Client: How does an antibody grip a mostly helical surface where leucines, valines and aromatic rings lie among charged and polar groups? My target is a phage protein from an unclassified Hydrogenobaculum.

Target sequence: MEKLELPKDIKDKILATCVNKVLCLEAMKYVYLVKKDDGTLDVAEEFDNIDYHALWFVVLSVVNKARRLLRGESIEDI

Starting antibody variable domains: VH: QVQLVQSGAEVKKPGASVKVSCKASGYSFTDYVISWVRQAPGQGLEWMGVIWSSGTTFYAQKLQGRVTMTTDTSTSTAYMELRSLRSDDTAVYYCARTVFQLFSVWGQGTTVTVSS VL: DIQMTQSPSSLSASVGDRVTITCRASEDIDMLLSWYQQKPGKAPKLLIYAADKLQTGVPSRFSGSGSGTDFTLTISSLQPEDFATYYCQQYNNETTFGQGTKLEIK

The predicted pose of the binder on its target:
């Protein structure tokens, strides 16, 4: 599966919905798109910070926002 | 060993500006972000803002318009400039290496005194 | 802006005592709370992150608990080096700190 960086427009939409924009921007470092063999896109993460692995749920929150946007949900809903 | 070393103490008059430096060593400067936190005498901690090595910044809302944070990646140094100083800006100014708003490594602090 | 209120503002305790310090957030901050220790003339030191996770190198007598709005730092058996000021920090929104709790020797 091919790893793709989140598009800038998706990043901007996610950031606009975040309560803590700093956490959000840091978390996006670990989030990417995966192009499946059937050509569909999914969202994945690769959180590898071993010192603070317990903060993985912050990264998952960004993953969920990205998935909802890819499904066509509006900024107001995520 | 990860270390942040800050510039020395400053004495300023109201209306002046101050620029504090924070030199990083012992890690890849471009992989982490630097926050600035200040502490007035006998008071608690106040977050001022954060900067990425790319130059991206977020400033505390109450300091918008008066603070500028920059980096120089060639010297692994972060800078914080506070303008239009007032007596209530008297504080110890810390830089801290930040991961998810966790301040795990701190500089030694820089005392800035603003007096007329 | 999320306000963090610590209780008590100060307390006196003896070596070997069990000490509890609380922190209350003005709104729900999930588990995005940290605790710091600061000794006079020194930078703060991170003790606890994500409400209950012990930072590397911090003694196990320190523990944290809570979620939402009410959080607790506990020191199970005070040591001489634990007399300091303690701060909570929320990072669910723009970071704010509690006003501090000064822990003094009795």
């Amino acid at each position: 599966m091919e790893k793709l960086e989140l598009p800038k427009d998706i990043k901007d939409k996610i950031l606009a919905t975040c309560v803590n924009k700093v956490l959000c921007l840091e978390a996006m470092k670990y989030v990417y798109l995966v192009k499946k063999d059937d050509g569909t896109l999914d969202v994945a993460e690769e959180f590898d910070n071993i010192d603070y692995h317990a903060l993985w749920f912050v990264v998952l929150s960004v993953v969920n926002k990205a998935r909802r946007l890819l499904r066509g949900e509006s900024i107001e809903d995520i | 060993q990860v270390q942040l070393v800050q510039s020395g103490a400053e004495v300023k008059k109201p209306g002046a500006s101050v620029k504090v430096s924070c030199k990083a060593s012992g890690y890849s400067f471009t992989d982490y972000v630097i926050s600035w936190v200040r502490q007035a005498p006998g008071q608690g901690l106040e977050w001022m803002g954060v900067i990425w090595s790319s130059g991206t910044t977020f400033y505390a809302q109450k300091l918008q318009g008066r603070v500028t944070m920059t980096t120089d990646t060639s010297t692994s140094t972060a800078y914080m400039e506070l303008r239009s100083l007032r007596s209530d800006d008297t504080a110890v100014y810390y830089c801290a290496r930040t991961v998810f708003q966790l301040f795990s490594v701190w500089g030694q602090g820089t005392t800035v005194t603003v007096s007329s | 802006d999320i306000q963090m209120t610590q209780s008590p503002s100060s307390l006196s305790a003896s070596v070997g005592d069990r000490v509890t310090i609380t922190c209350r957030a003005s709104e729900d901050i999930d588990m995005l709370l940290s605790w710091y220790q600061q000794k006079p003339g020194k930078a703060p030191k991170l003790l606890i992150y994500a409400a209950d996770k012990l930072q590397t190198g911090v003694p196990s007598r320190f523990s944290g608990s809570g979620s939402g709005t009410d959080f607790t730092l506990t020191i199970s058996s005070l040591q001489p080096e634990d007399f300091a000021t303690y701060y909570c920090q929320q990072y669910n929104n723009e970071t704010t700190f509690g006003q501090g709790t000064k822990l003094e020797i009795k």

Consultant: It has to cover the greasy side chains without leaving polar groups short of partners. The structures and binding changes here are all computed, not measured. Numbering runs sequentially along each chain, with HC for heavy and LC for light.

Client: What about HC Trp52Phe together with LC Leu32Phe?

Consultant: HC Trp52 lies against target Val22, Leu25 and Glu26, and LC Leu32 against Phe57. Predicted affinity rises, so both swaps carry forward. HC Phe52 keeps the same partners, LC Phe32 adds Leu23 and Val58, and HC Thr56 now meets Leu25. Wider hydrophobic coverage may explain it, though neither swap can take the credit alone.

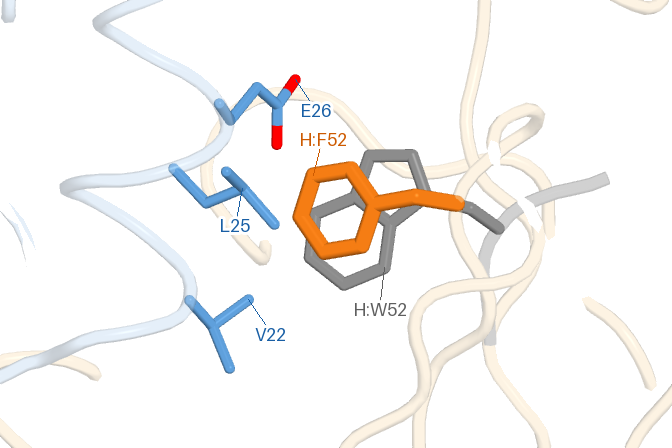
HC Trp52Phe beside target Val22, Leu25 and Glu26, with the old side chain gray, the new one orange and the target's residues blue. Each close-up shows one of several predicted models, with close polar atoms joined by dashes; only those that persist from model to model count as bonds in the text.

Client: And HC Phe52Leu with HC Phe100Ile?

Consultant: Besides the Phe52 contacts, this involves Phe100, which nestles among target Leu23, Glu26, Ala27, Tyr30, Phe47, Leu55 and Val59, its backbone hydrogen-bonded to Glu26. Predicted affinity falls sharply. No reliable bound arrangement emerges, perhaps because two broad rings are lost at once.

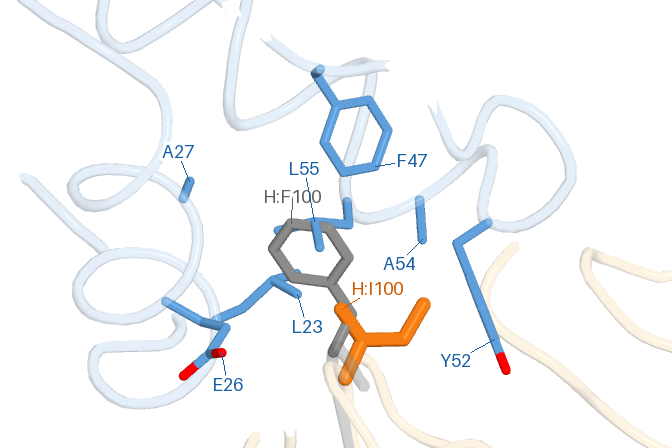
HC Phe100Ile with target Leu23, Glu26, Ala27, Phe47, Tyr52, Ala54 and Leu55.

Client: What does HC Phe52Leu do alone?

Consultant: It replaces the ring spanning target Val22, Leu25 and Glu26, and is predicted to be harmful, though less so than the pair. Leucine retains only Leu25, and HC Thr56 and Gln101 each lose a contact. A flat ring seems to bridge this patch better.

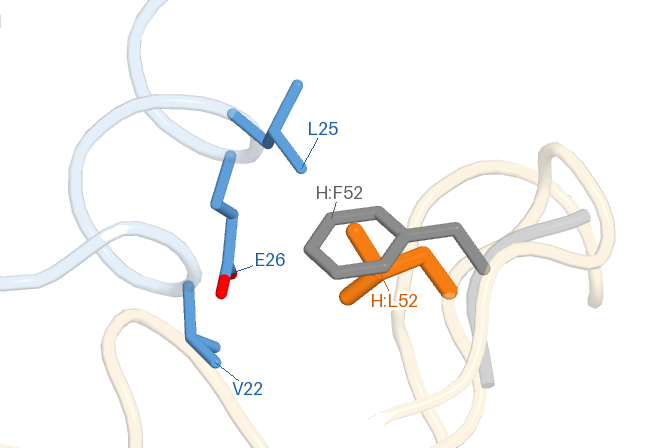
HC Phe52Leu near target Val22, Leu25 and Glu26.

Client: How about HC Phe100Leu with LC Tyr91Gly?

Consultant: Phe100 fills its hydrophobic pocket, while Tyr91 touches target Leu23 and Leu55 and hydrogen-bonds to Asn20 through its backbone. This design is less likely to bind, by the model. Both backbone bonds survive, but Leu100 misses Tyr30 and Val59, and glycine offers no side chain. Reduced packing is the likely cost, from either swap or both.

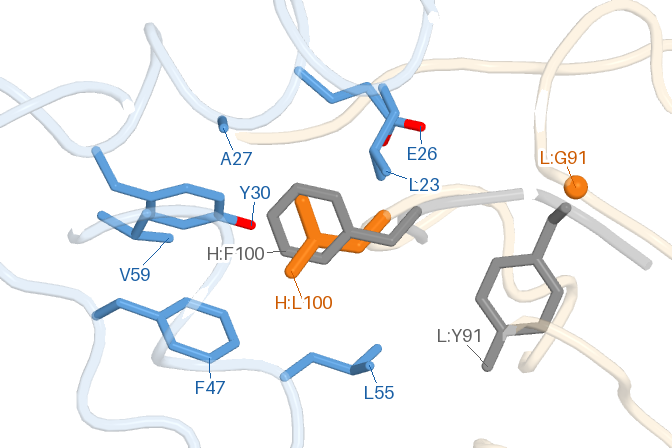
HC Phe100Leu and LC Tyr91Gly, with target Leu23, Glu26, Ala27, Tyr30, Phe47, Leu55 and Val59.

Client: What happens with HC Thr56Val?

Consultant: Thr56, in the second heavy-chain binding loop, rests on target Leu25. Predicted affinity is about level, and threonine stays. Valine makes the same contact with a similar shape, suggesting the hydroxyl matters little.

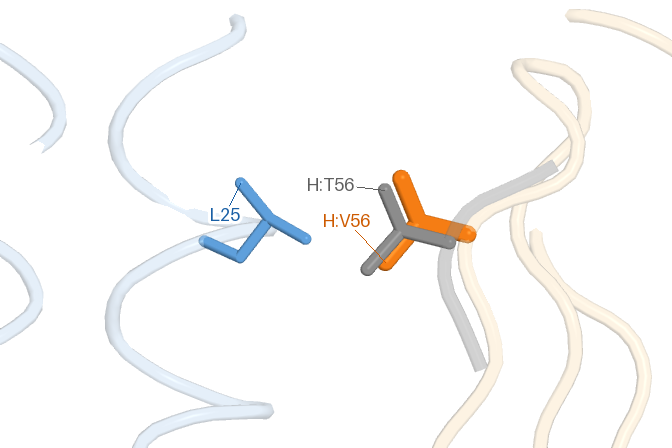
HC Thr56Val beside target Leu25.

Client: And HC Thr56Met?

Consultant: Starting from that same Leu25 contact, the swap is expected to hurt. Methionine still touches Leu25, but LC Asn93 loses its backbone bond to target Asn20. A long side chain may disturb the seating where compact ones fit.

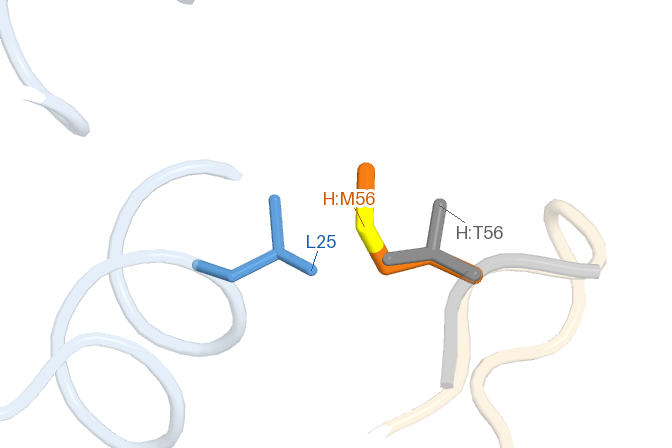
HC Thr56Met beside target Leu25.

Client: What about HC Tyr32Trp?

Consultant: Tyr32, in the first heavy-chain loop, only grazes target Lys29. The swap is predicted to be harmless but brings no gain, so it is dropped. Tryptophan finds no lasting contact, which suggests a peripheral position.

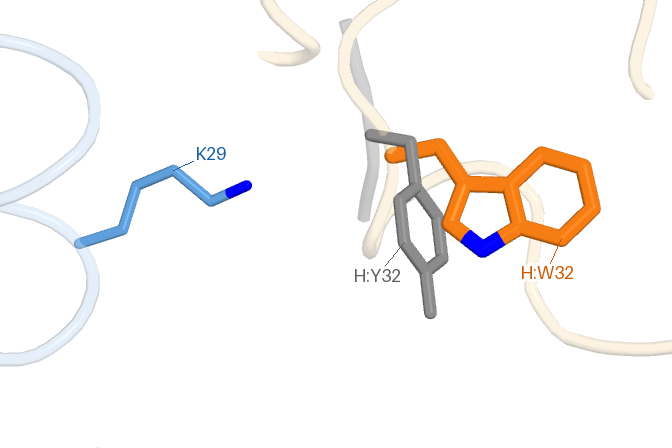
HC Tyr32Trp near target Lys29.

Client: Suppose we combine HC Phe100Trp and HC Leu102Tyr?

Consultant: Both sit in the third heavy-chain loop, Phe100 in its pocket and Leu102 against target Tyr52 and Leu55. Predicted affinity is far lower, and the model cannot place the antibody with confidence. Crowding is plausible, but either swap could be responsible.

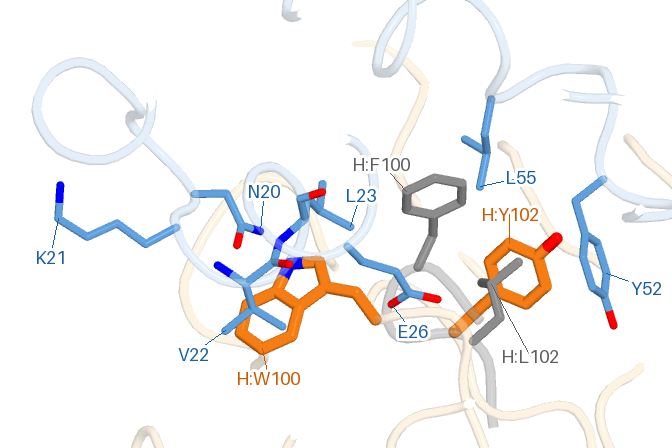
HC Phe100Trp and HC Leu102Tyr laid onto the earlier design's pose, with target Asn20, Lys21, Val22, Leu23, Glu26, Tyr52 and Leu55.

Client: And HC Phe58Leu with HC Phe100His?

Consultant: Phe58 covers target Lys21, Val22 and Leu25, and Phe100 occupies the pocket. By the model, this design is much less likely to bind. There is no trustworthy complex to inspect. Histidine's polar ring may suit the greasy pocket poorly and leucine may cover less surface, but their effects cannot be separated.

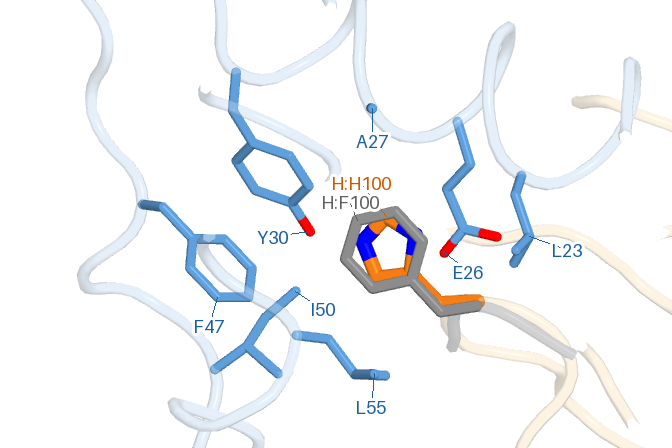
HC Phe100His laid onto the earlier design's pose, with target Leu23, Glu26, Ala27, Tyr30, Phe47, Ile50 and Leu55.

Client: What does LC Asn93Gln do?

Consultant: In the best design so far, Asn93 of the third light-chain loop makes only a backbone hydrogen bond to target Asn20. Predicted affinity is higher, and the swap is kept. Glutamine preserves that bond and leans on Val19, a contact the starting design also has. Its extra methylene probably makes the reach easier.

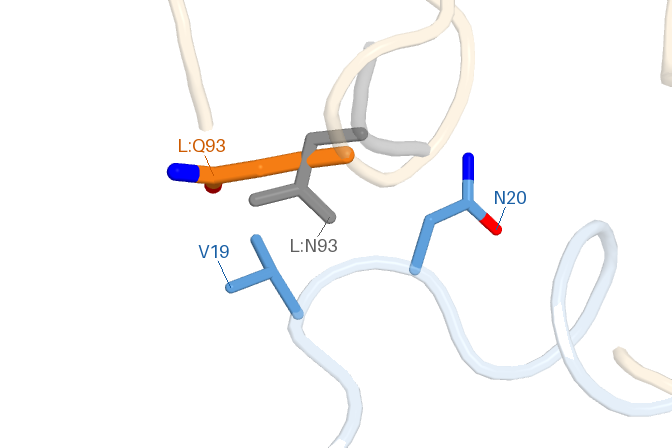
LC Asn93Gln beside target Val19 and Asn20.

Client: How about HC Val50Ile?

Consultant: Val50 sits against target Val22. Predicted affinity falls steeply. Isoleucine still touches Val22, while HC Gln101 loses Leu23 and LC Asn92 gains a backbone bond to Asn20. These shifts hardly explain so large a drop, though the spot may be too tight for another carbon.

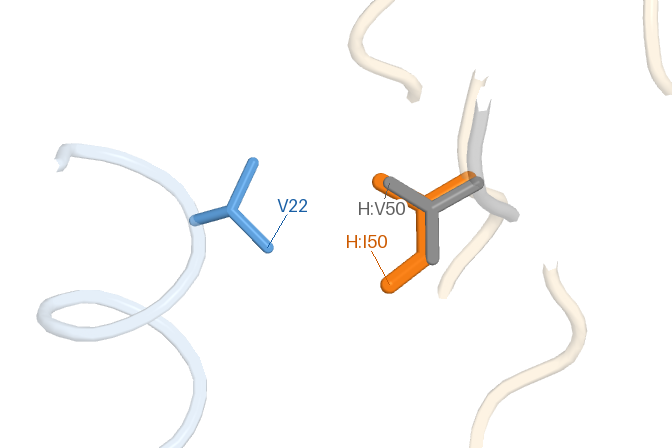
HC Val50Ile beside target Val22.

Client: And HC Val99Tyr?

Consultant: Val99 touches just target Tyr52. Predicted affinity is essentially unchanged, so valine remains. Yet tyrosine hydrogen-bonds to Tyr30 and Asn49 and lies against Phe47, Asn49, Tyr52 and Leu55. Perhaps the cost of stripping water from those polar groups offsets the added contacts.

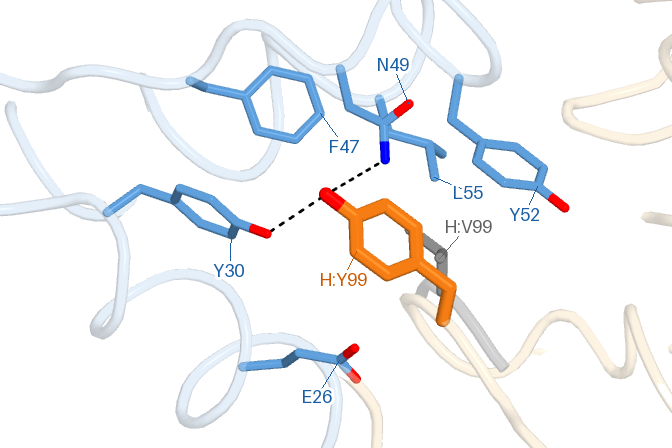
HC Val99Tyr with target Glu26, Tyr30, Phe47, Asn49, Tyr52 and Leu55.

Client: What about HC Phe52Tyr?

Consultant: This adds a hydroxyl to the ring on target Val22, Leu25 and Glu26. It is expected to hurt badly. Tyrosine hydrogen-bonds to the Val22 backbone but keeps only Leu25 as a packing partner. Accommodating the hydroxyl probably pulls the ring out of place.

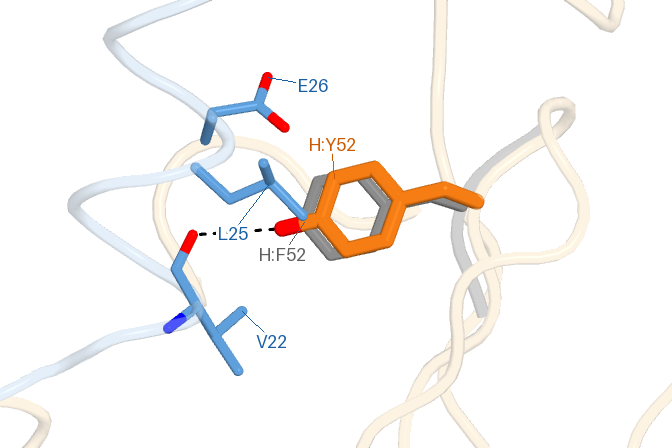
HC Phe52Tyr near target Val22, Leu25 and Glu26.

Client: And HC Phe100Leu with LC Tyr91Gly, now that LC Gln93 is present?

Consultant: Here Phe100 also reaches target Val58, and Tyr91 touches Leu23 while bonding to Asn20. Predicted affinity is again lower. The backbone bonds persist, but Leu100 misses Tyr30, Val58 and Val59, and Gly91 leaves Leu23. New contacts elsewhere, with Glu26 and Tyr52, apparently fail to compensate.

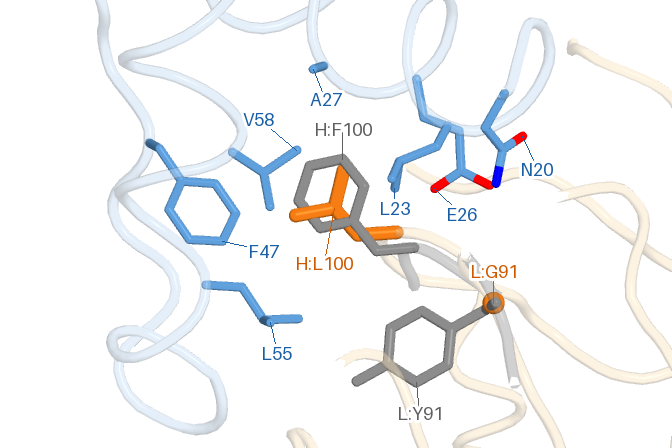
HC Phe100Leu and LC Tyr91Gly, with target Asn20, Leu23, Glu26, Ala27, Phe47, Leu55 and Val58.

Client: What happens with LC Ala50Ile?

Consultant: Ala50, in the second light-chain loop, just brushes target Leu55. The swap is predicted to be helpful and is retained. Isoleucine settles on Leu55 and Phe57, although LC Met31 loses Phe57 and LC Tyr91 loses Leu23. It likely fills hydrophobic space that alanine leaves open.

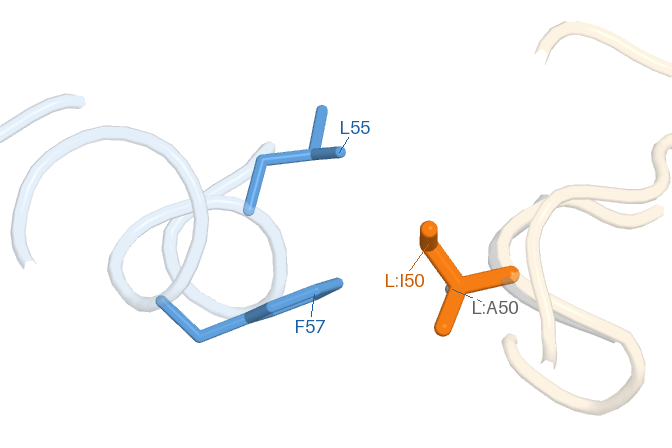
LC Ala50Ile beside target Leu55 and Phe57.

Client: And HC Thr98Ser?

Consultant: Thr98 makes only glancing contact with target Glu26. Predicted affinity holds about steady, and the swap is not adopted. Serine is equally marginal, so the methyl group seems to contribute little.

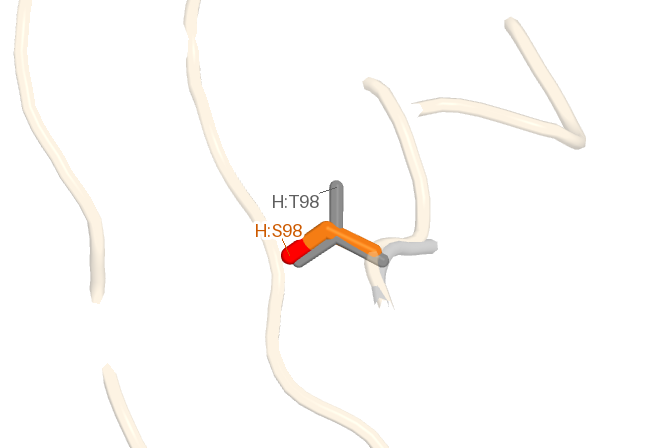
HC Thr98Ser, with no target residue close enough to be drawn.

Client: Which design comes out best overall?

Consultant: The one carrying HC Trp52Phe, LC Leu32Phe, LC Asn93Gln and LC Ala50Ile. Its predicted affinity is far higher than the starting antibody's, and its interface is modelled with confidence.

Final sequences: VH: QVQLVQSGAEVKKPGASVKVSCKASGYSFTDYVISWVRQAPGQGLEWMGVIFSSGTTFYAQKLQGRVTMTTDTSTSTAYMELRSLRSDDTAVYYCARTVFQLFSVWGQGTTVTVSS VL: DIQMTQSPSSLSASVGDRVTITCRASEDIDMFLSWYQQKPGKAPKLLIYIADKLQTGVPSRFSGSGSGTDFTLTISSLQPEDFATYYCQQYNQETTFGQGTKLEIK

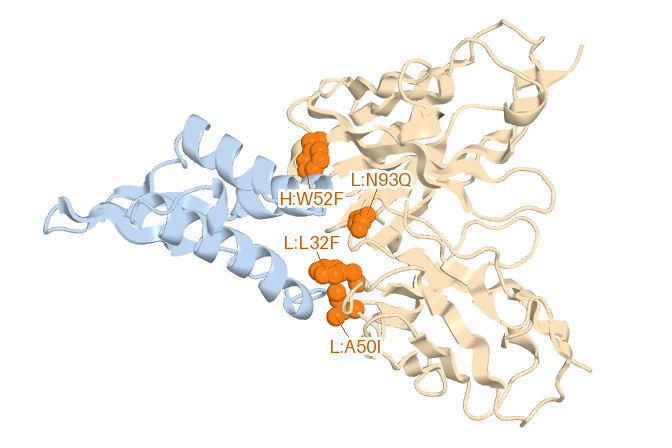
The whole final complex, with the target pale blue, the binder pale orange and the side chains that differ from the start as orange spheres.

Client: So what does this target want from a binder?

Consultant: The predictions favor closely fitted hydrophobic side chains. HC Phe100 occupies the pocket lined by target Leu23, Tyr30, Phe47 and Leu55. Every design replacing it fares worse, though each carries a second swap. Around target Val22 and Leu25, the preferred set is phenylalanine at HC 52 and 58, valine at HC 50 and a compact residue at HC 56.

The target's Leu55, Phe57 and Val58 patch suits nonpolar bulk from LC Phe32 and Ile50, with HC Leu102 alongside. Polar anchors complete the modelled interface: the backbones of LC Tyr91 and Gln93 bond to target Asn20, while LC Tyr49 and Gln55 bond to Asp51 and Tyr52, respectively.

The predictions argue against leucine or tyrosine at HC 52, isoleucine at HC 50 and methionine at HC 56. They also show that an added hydrogen bond need not pay, since tyrosine brings no gain at HC 99 and a large loss at HC 52.